Tuning a nanobody against a cupin domain

A tryptophan on one strand of the target, a cupin domain-containing protein from Gammaproteobacteria, was the landmark of this binding site. The binder was a nanobody, changed one mutation at a time, with each design built on the running best and compared with it. Nothing here was measured in a laboratory: structures and binding effects alike were computed.

Target sequence: PLTQIFTNEAGNSSSQPLIRRNEQAEWRDPETGYIRRTVSPSNLKLPFQIVEIEFPPHSRITYETNESSRVVQQQLWVVEGKIEIQLGETSYALGQGDCLAMQLDQPVIYSNHSAQVARYILVVSNQLVPALKESL

Starting nanobody: QVQLQESGGGLVQAGGSLRLSCAASGTDVETSFVGWYRQAPGKERELVAGIFEFGITMYADSVKSRFTISRDNAKNTVYLQMNSLKPEDTAVYYCAAVDRNSGGELYWGQGTQVTVSS

Here is the predicted structure of the unmutated complex.
């Protein structure tokens, strides 16, 4: 459970479980307006992080990982706007409220075809993929 | 205070390779965004590659498959391996990082020149 994972990390006496909005690391691309903000307290070295993205209109980004021994798992939850996610040969159109679970075992293409910013939350983990992912 | 020092630039013939280094202090490259930007004469500064937590990377389409961003957490250093270089890759290359302790401000290195001759 998440609370057990957090408790195991709290052995560091200087660790802070709370991070305020103004302390959250944020990367802004000045050319495109893309914003990626790490919501989670990163000083705790948690096995997952919560990230908020503002993805500009008419934009396309490819994500990948250079880690071949670990599989990055993500859940993407759209708060505002629309985003298209291409996983291999399959594309998923997401609108407000939709959630897509995926893993970065191949390049993933994000596209915002609309004239509005897409805002979404990512929960990102690099733990091993559970064995149950084999199809039934 | 975040400080970033780029190195590894230089003159190289088209088709060649260079490896840029960005040594960081005042921030932890393992848990920060670190990116490489470039600015050619007369052009806007553009993101070339970025690396995020968990080793997630992103690349500009113009360099995809030719450039690889990576990091060495023990040396607190981020690298840009640039292969199959073209004259249009000629630019000053800048390392940039977000400092989580300063509210997300983006800090820049001073840049390193890469020149690709035809």
């Amino acid at each position: 459970p998440l609370t057990q994972i957090f408790t195991n990390e709290a052995g560091n006496s200087s660790s802070q479980p709370l991070i305020r909005r103004n302390e959250q690391a944020e990367w802004r691309d000045p050319e495109t307006g893309y914003i990626r903000r790490t919501v989670s307290p990163s000083n705790l070295k948690l096995p997952f992080q919560i990230v908020e993205i503002e993805f500009p209109p008419h934009s396309r980004i490819t994500y990948e990982t250079n880690e071949s021994s670990r599989v990055v798992q993500q859940q993407l939850w759209v708060v505002e706007g629309k985003i298209e996610i291409q996983l291999g040969e399959t594309s998923y159109a997401l609108g407000q409220g939709d959630c897509l679970a995926m893993q970065l075992d191949q390049p993933v293409i994000y596209s915002n075809h609309s004239a509005q910013v897409a805002r979404y939350i990512l929960v990102v983990s690099n733990q091993l993929v559970p064995a149950l992912k084999e199809s039934l | 205070q975040v400080q970033l020092q780029e190195s590894g630039g230089g003159l190289v013939q088209a088709g060649g390779s260079l490896r840029l280094s960005c040594a960081a202090s005042g921030t932890d490259v393992e848990t920060s965004f670190v990116g490489w930007y470039r600015q050619a004469p007369g052009k806007e500064r553009e993101l070339v590659a970025g690396i995020f937590e968990f080793g997630i990377t992103m690349y500009a389409d113009s360099v995809k498959s030719r450039f690889t961003i990576s990091r060495d957490n023990a040396k607190n250093t981020v690298y840009l391996q640039m292969n199959s270089l073209k004259p249009e890759d000629t630019a000053v290359y800048y390392c940039a990082a977000v400092d989580r302790n300063s509210g997300g401000e983006l800090y820049w290195g001073q840049g390193t020149q890469v020149t690709v001759s035809s």

Residues are numbered sequentially along each chain, without an antibody numbering scheme. In the starting model, the target's Trp27 lay among the binder's Phe33, Leu47, Phe52, Met58, Val98 and Leu106. The binder's second antigen-binding loop, CDR2, ran beside the target strand carrying Tyr63 and Glu64 and reached across to the target's Val124.

Design 1. The predicted effect of valine in place of the binder's Ile56 was neutral. In CDR2, isoleucine had rested against the target's Tyr63, Val72 and Leu104, while valine, one carbon shorter, reached only Leu104. A compact, branched hydrophobic side chain apparently sufficed even with that reduced reach. The starting nanobody remained the running best.

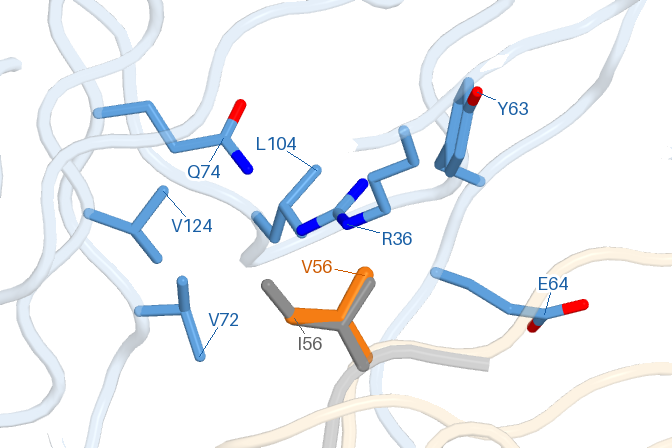
Valine in place of Ile56, with the old side chain gray, the new one orange and target residues, including Tyr63, Val72 and Leu104, blue. Throughout, dashed lines are the polar contacts of just the one model drawn; the description keeps to bonds found in a majority of the models.

Design 2. Taken on its own, proline in place of the binder's Gly55 appeared to disfavor predicted binding. The backbone of this CDR2 glycine had hydrogen-bonded to the target's Thr65, and the mutant could not be placed reliably on the target. Proline restricts the backbone and lacks an amide hydrogen, so it may have disrupted a turn suited to glycine. Gly55 stayed.

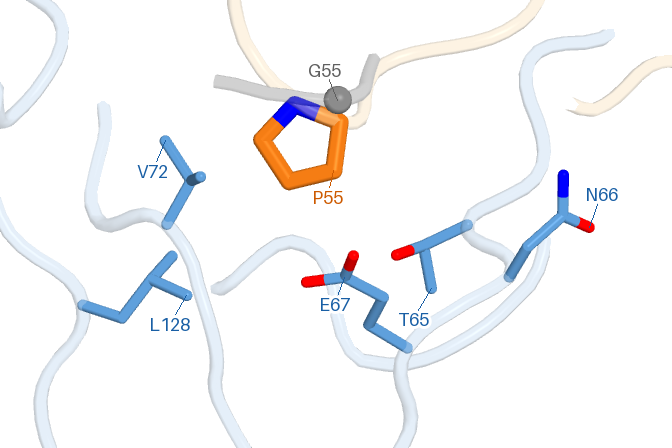
Proline in place of Gly55, with the target's Thr65, Asn66 and Glu67.

Design 3. With lysine installed in place of its Arg100, the nanobody was predicted to be a roughly equivalent binder. This CDR3 arginine had only grazed the target's Glu23, Ala25 and Ser42, and lysine still brushed the latter two. Trading one long, positive side chain for another seemed to matter little at so loose a contact, and arginine was retained.

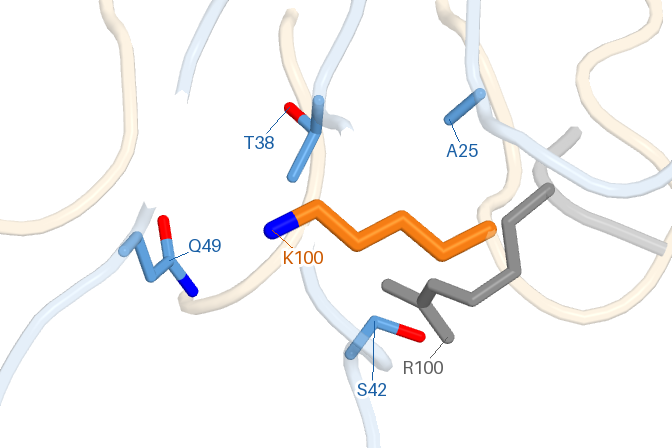
Lysine in place of Arg100, with the target's Ala25, Thr38 and Ser42.

Design 4. With serine in place of the binder's Gly104, the modelled association with the target seemed to improve. Glycine, in CDR3, had hardly met the target's Glu26, whereas serine lay against it and hydrogen-bonded to its backbone. The binder's Tyr37 also gained packing against the target's Trp27. A small polar side chain plausibly suited the exposed backbone of this strand, and the design became the running best.

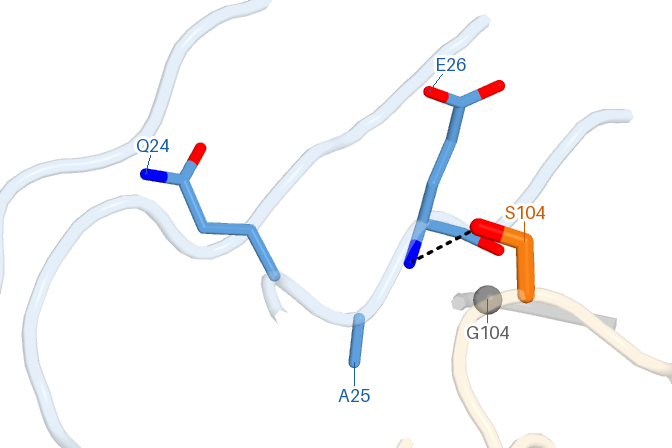
Serine in place of Gly104, with the target's Gln24, Ala25 and Glu26.

Design 5. With tryptophan in place of the binder's Ile56, the computed affinity moved sharply downward. Isoleucine had fitted against the target's Val72 and Leu104, but the mutant yielded no trustworthy arrangement of the complex. The large indole ring was probably too much for a space that had accepted isoleucine and valine. The mutation was dropped.

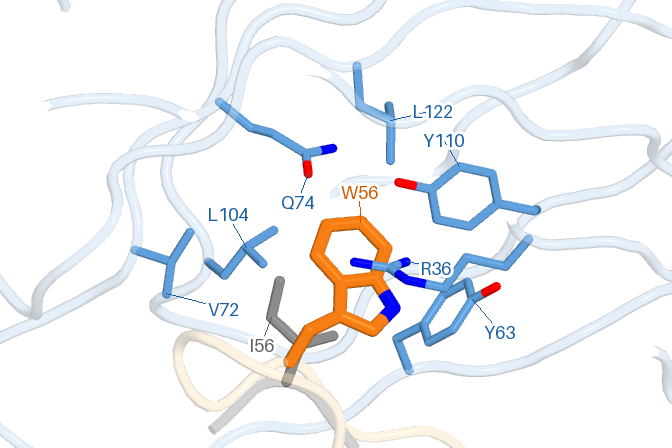
Tryptophan in place of Ile56, with the target's Tyr63, Val72 and Leu104.

Design 6. The effect of isoleucine in place of the binder's Val98 on predicted binding was detrimental. Both versions of this CDR3 residue touched the target's Trp27, but the binder's Tyr37 lost its packing against that ring. The extra carbon may have crowded the cluster, and a new salt bridge between the binder's Asp28 and the target's Lys45 did not compensate. Val98 stayed.

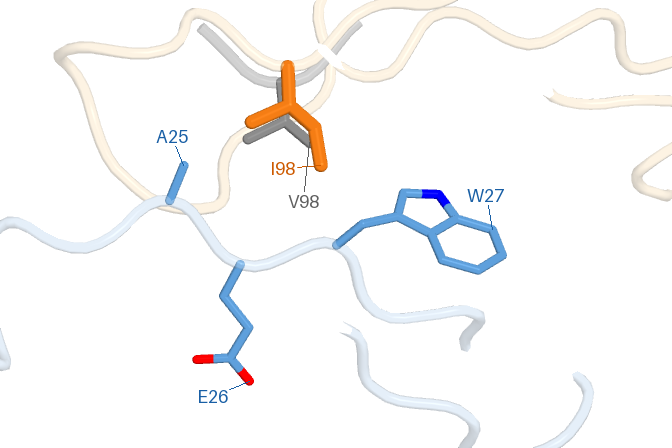
Isoleucine in place of Val98, with the target's Ala25, Glu26 and Trp27.

Design 7. On its own, aspartate in place of the binder's Met58 appeared to disfavor modelled binding strongly. This CDR2 methionine had nestled among the target's Trp27, Tyr34, Ile61 and Tyr63, and with aspartate no dependable binding geometry emerged. A short, charged side chain would likely pay heavily to shed its water among those aromatic and aliphatic groups. Methionine was kept.

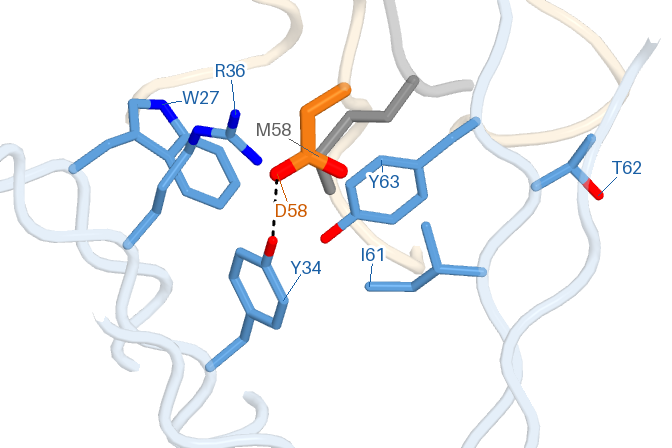
Aspartate in place of Met58, with the target's Trp27, Tyr34, Ile61 and Tyr63.

Design 8. With isoleucine installed in place of its Phe54, the nanobody was expected to be an inferior binder. The CDR2 ring had covered the target's Gln49, Val124, Ser125 and Asn126. Isoleucine picked up Val72 but let go of Gln49 and Ser125, suggesting that a broad, flat side chain fitted better. The binder also lost Tyr37's packing with the target's Trp27 and Gly55's backbone hydrogen bond to the target's Asn66. Phe54 remained.

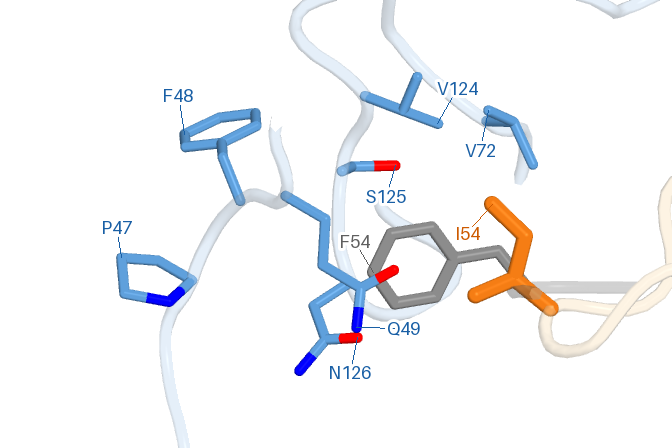
Isoleucine in place of Phe54, with the target's Gln49, Val72, Val124 and Asn126.

Design 9. With methionine in place of the binder's Ile56, the predicted association seemed to deteriorate greatly. Methionine still met the target's Val72 and Leu104 and added Tyr63, although the same Tyr37 and Gly55 interactions vanished as in design 8. The contacts did not explain so large a drop. Given the valine and tryptophan results, the position may have needed a compact side chain branched close to the backbone. Isoleucine stayed.

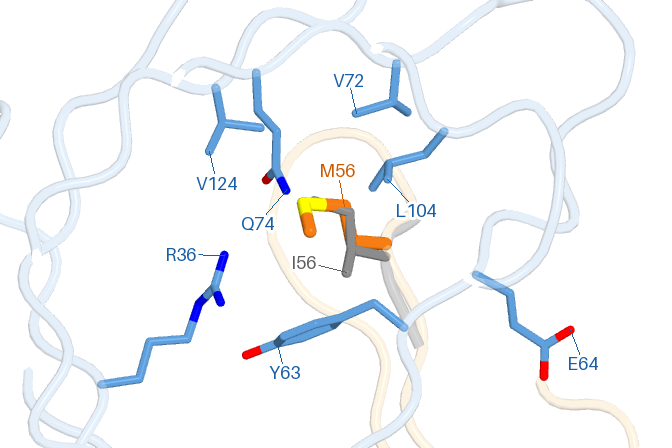
Methionine in place of Ile56, with the target's Tyr63, Val72 and Leu104.

Design 10. With leucine in place of the binder's Phe54, the computed affinity moved downward. Of the target residues under the ring, leucine held only Asn126. The binder's Glu53 gained a hydrogen bond to the target's Gln49, while its Gly55 again lost the bond to Asn66. As with isoleucine, hydrophobic character alone seemed a poor substitute for an aromatic face, and the running best was unchanged.

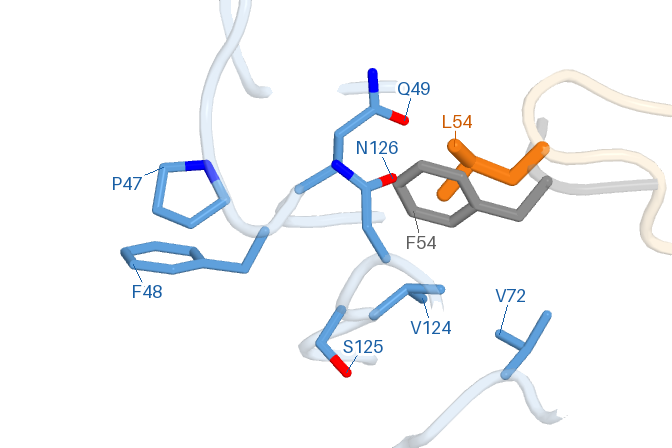
Leucine in place of Phe54, with the target's Gln49, Val124, Ser125 and Asn126.

Design 11. The effect of methionine in place of the binder's Val34 on predicted binding was favorable. This CDR1 valine had made no consistent contact, methionine only skimmed the target's Trp27, and the binder's Gly55 lost its backbone bond to the target's Asn66, so the contacts offered little explanation. This position usually faces a nanobody's core, where methionine may have adjusted the support for neighboring residues. It joined Ser104 in the running best.

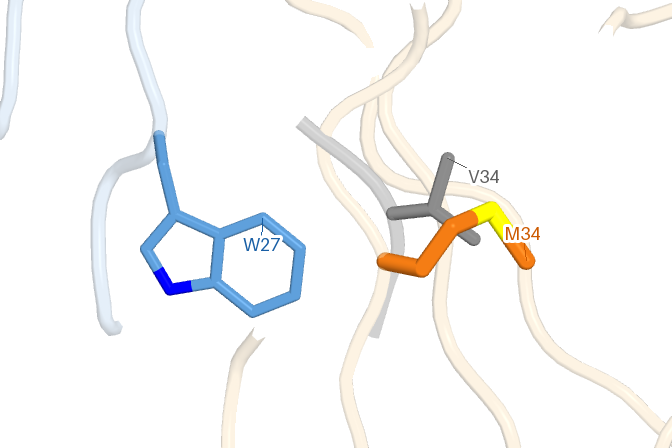
Methionine in place of Val34, with the target's Trp27.

Design 12. Taken alone, arginine in place of the binder's Leu106 appeared to disfavor computed binding. The CDR3 leucine had leaned on the target's Trp27 and Pro30, whereas arginine lay along the target's Arg28 and hydrogen-bonded to its backbone. The binder's Tyr37 gained hydrogen bonds to Trp27 and Arg28, and its Leu47 met Trp27. Those gains apparently could not replace leucine's nonpolar fit, so Leu106 was kept.

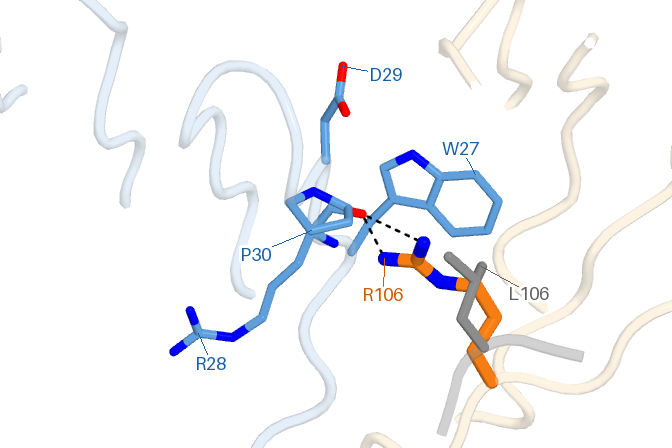
Arginine in place of Leu106, with the target's Trp27, Arg28 and Pro30.

Design 13. With alanine installed in place of its Thr57, the nanobody was predicted to be a superior binder. This CDR2 residue kept its backbone-to-backbone hydrogen bond with the target's Glu64 but gave up the one made by threonine's hydroxyl. Meanwhile, the binder's framework Arg71 settled against the target's Glu67. The hydroxyl seemed dispensable, and a smaller side chain may have let the surfaces meet more comfortably. Ala57 was carried forward.

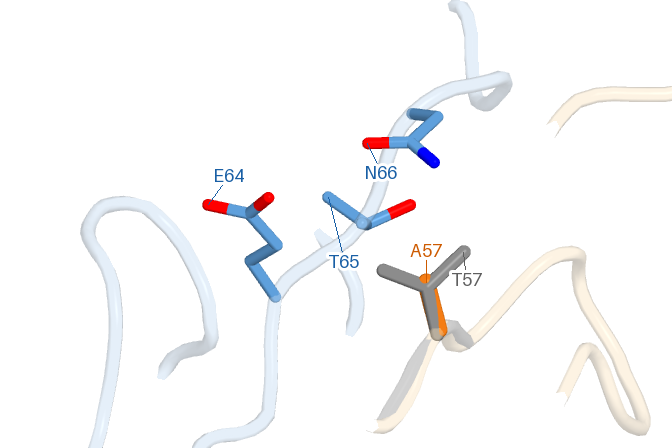
Alanine in place of Thr57, with the target's Glu64, Thr65 and Asn66.

Design 14. With arginine in place of the binder's Met34, the modelled association seemed to deteriorate. The faint touch on the target's Trp27 disappeared, and other contacts shifted. The binder's Phe33 and Tyr37 lost packing with the target's Glu26 and Trp27, respectively, and its Glu53 traded a salt bridge with Arg36 for a hydrogen bond to Gln49. Although the binder's Phe52 and Ile56 reached the target's Tyr63, an inward-facing charge probably unsettled the binding surface. Met34 stayed.

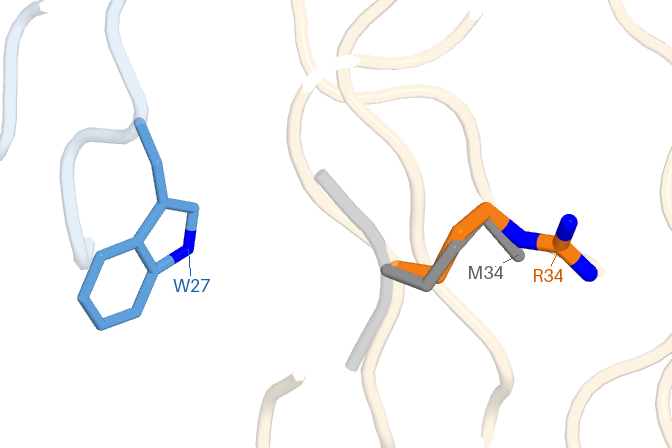
Arginine in place of Met34, with the target's Trp27.

Design 15. With alanine in place of the binder's Leu106, the expected affinity moved downward. Leucine had pressed against the target's Trp27, while alanine made no lasting contact. Among other shifts, the binder's Ala96 reached that ring and its Phe33 left the target's Glu26. Together with the arginine result, this suggested a need for a sizeable nonpolar side chain here. The mutation was discarded.

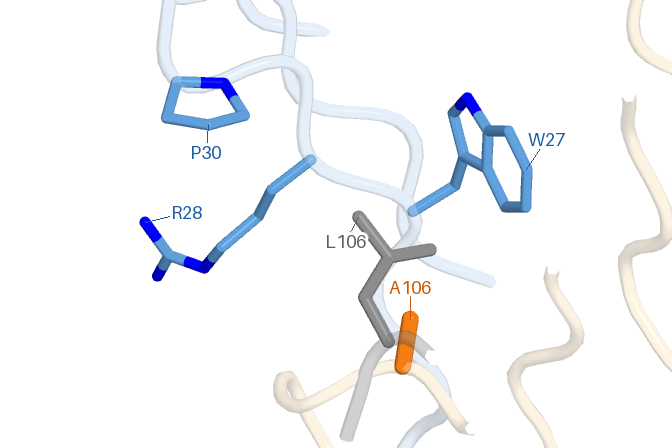
Alanine in place of Leu106, with the target's Trp27, Arg28 and Pro30.

Design 16. The predicted effect of alanine in place of the binder's Phe52 was detrimental. The CDR2 ring had spanned the target's Trp27 and Arg36, and alanine touched only Arg36. The binder's Met58 also lost the target's Ile61. New contacts from the binder's Glu53 and Ile56 to the target's Thr38 and Tyr63 apparently could not make up for the missing aromatic surface. Phe52 was retained.

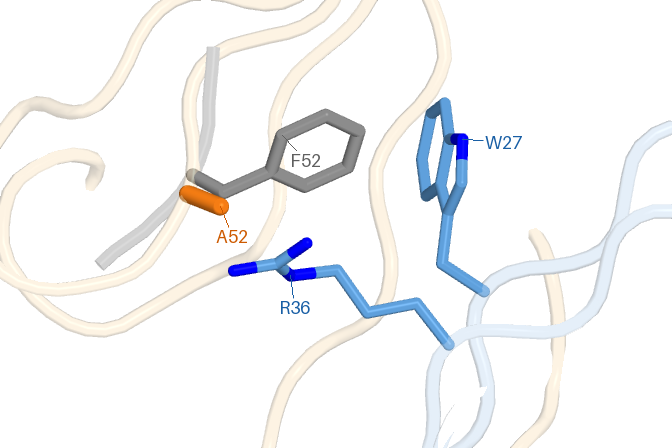
Alanine in place of Phe52, with the target's Trp27 and Arg36.

The best overall was design 13, combining serine in place of Gly104, methionine in place of Val34 and alanine in place of Thr57. It was predicted to bind far better than the starting nanobody, and its interface was modelled with confidence.

Final nanobody: QVQLQESGGGLVQAGGSLRLSCAASGTDVETSFMGWYRQAPGKERELVAGIFEFGIAMYADSVKSRFTISRDNAKNTVYLQMNSLKPEDTAVYYCAAVDRNSGSELYWGQGTQVTVSS

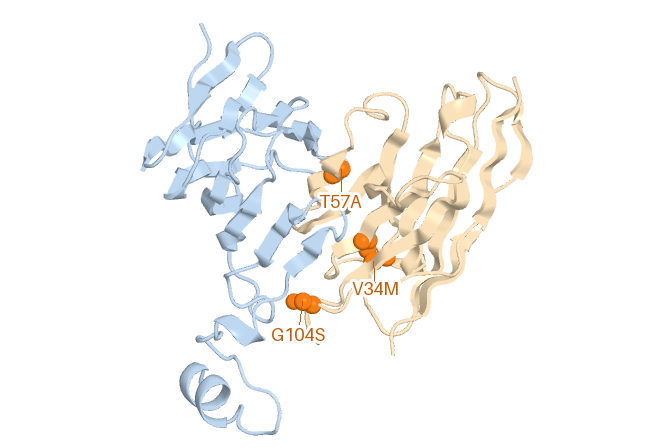
The whole final complex, with the target pale blue, the binder pale orange and the side chains that differ from the start as orange spheres.

The predictions favored a binder that surrounded the target's Trp27 with aromatic and aliphatic side chains: Phe33, Tyr37, Phe52, Val98 and Leu106. In CDR2, they favored an aromatic ring at 54 against the target's Gln49 and Val124 to Asn126, isoleucine or valine at 56 beside the target's Leu104, and a nonpolar methionine at 58 among the target's Tyr34, Ile61 and Tyr63. Small residues did well where the binder met target backbone, namely Gly55, Ala57 and Ser104, and Met34 seemed to help indirectly. Salt bridges from the binder's Glu53, Asp61 and Arg71 to the target's Arg36, Arg60 and Glu67, respectively, also appeared in the final model, though no mutation tested them directly.

The changes to avoid in the binder, according to these predictions, were aspartate at 58, arginine at 34 or 106, proline at 55, tryptophan or methionine at 56, isoleucine at 98, alanine at 106, and loss of the ring at 52 or 54. Across the site, a side chain of the right shape seemed to count for more than an added contact.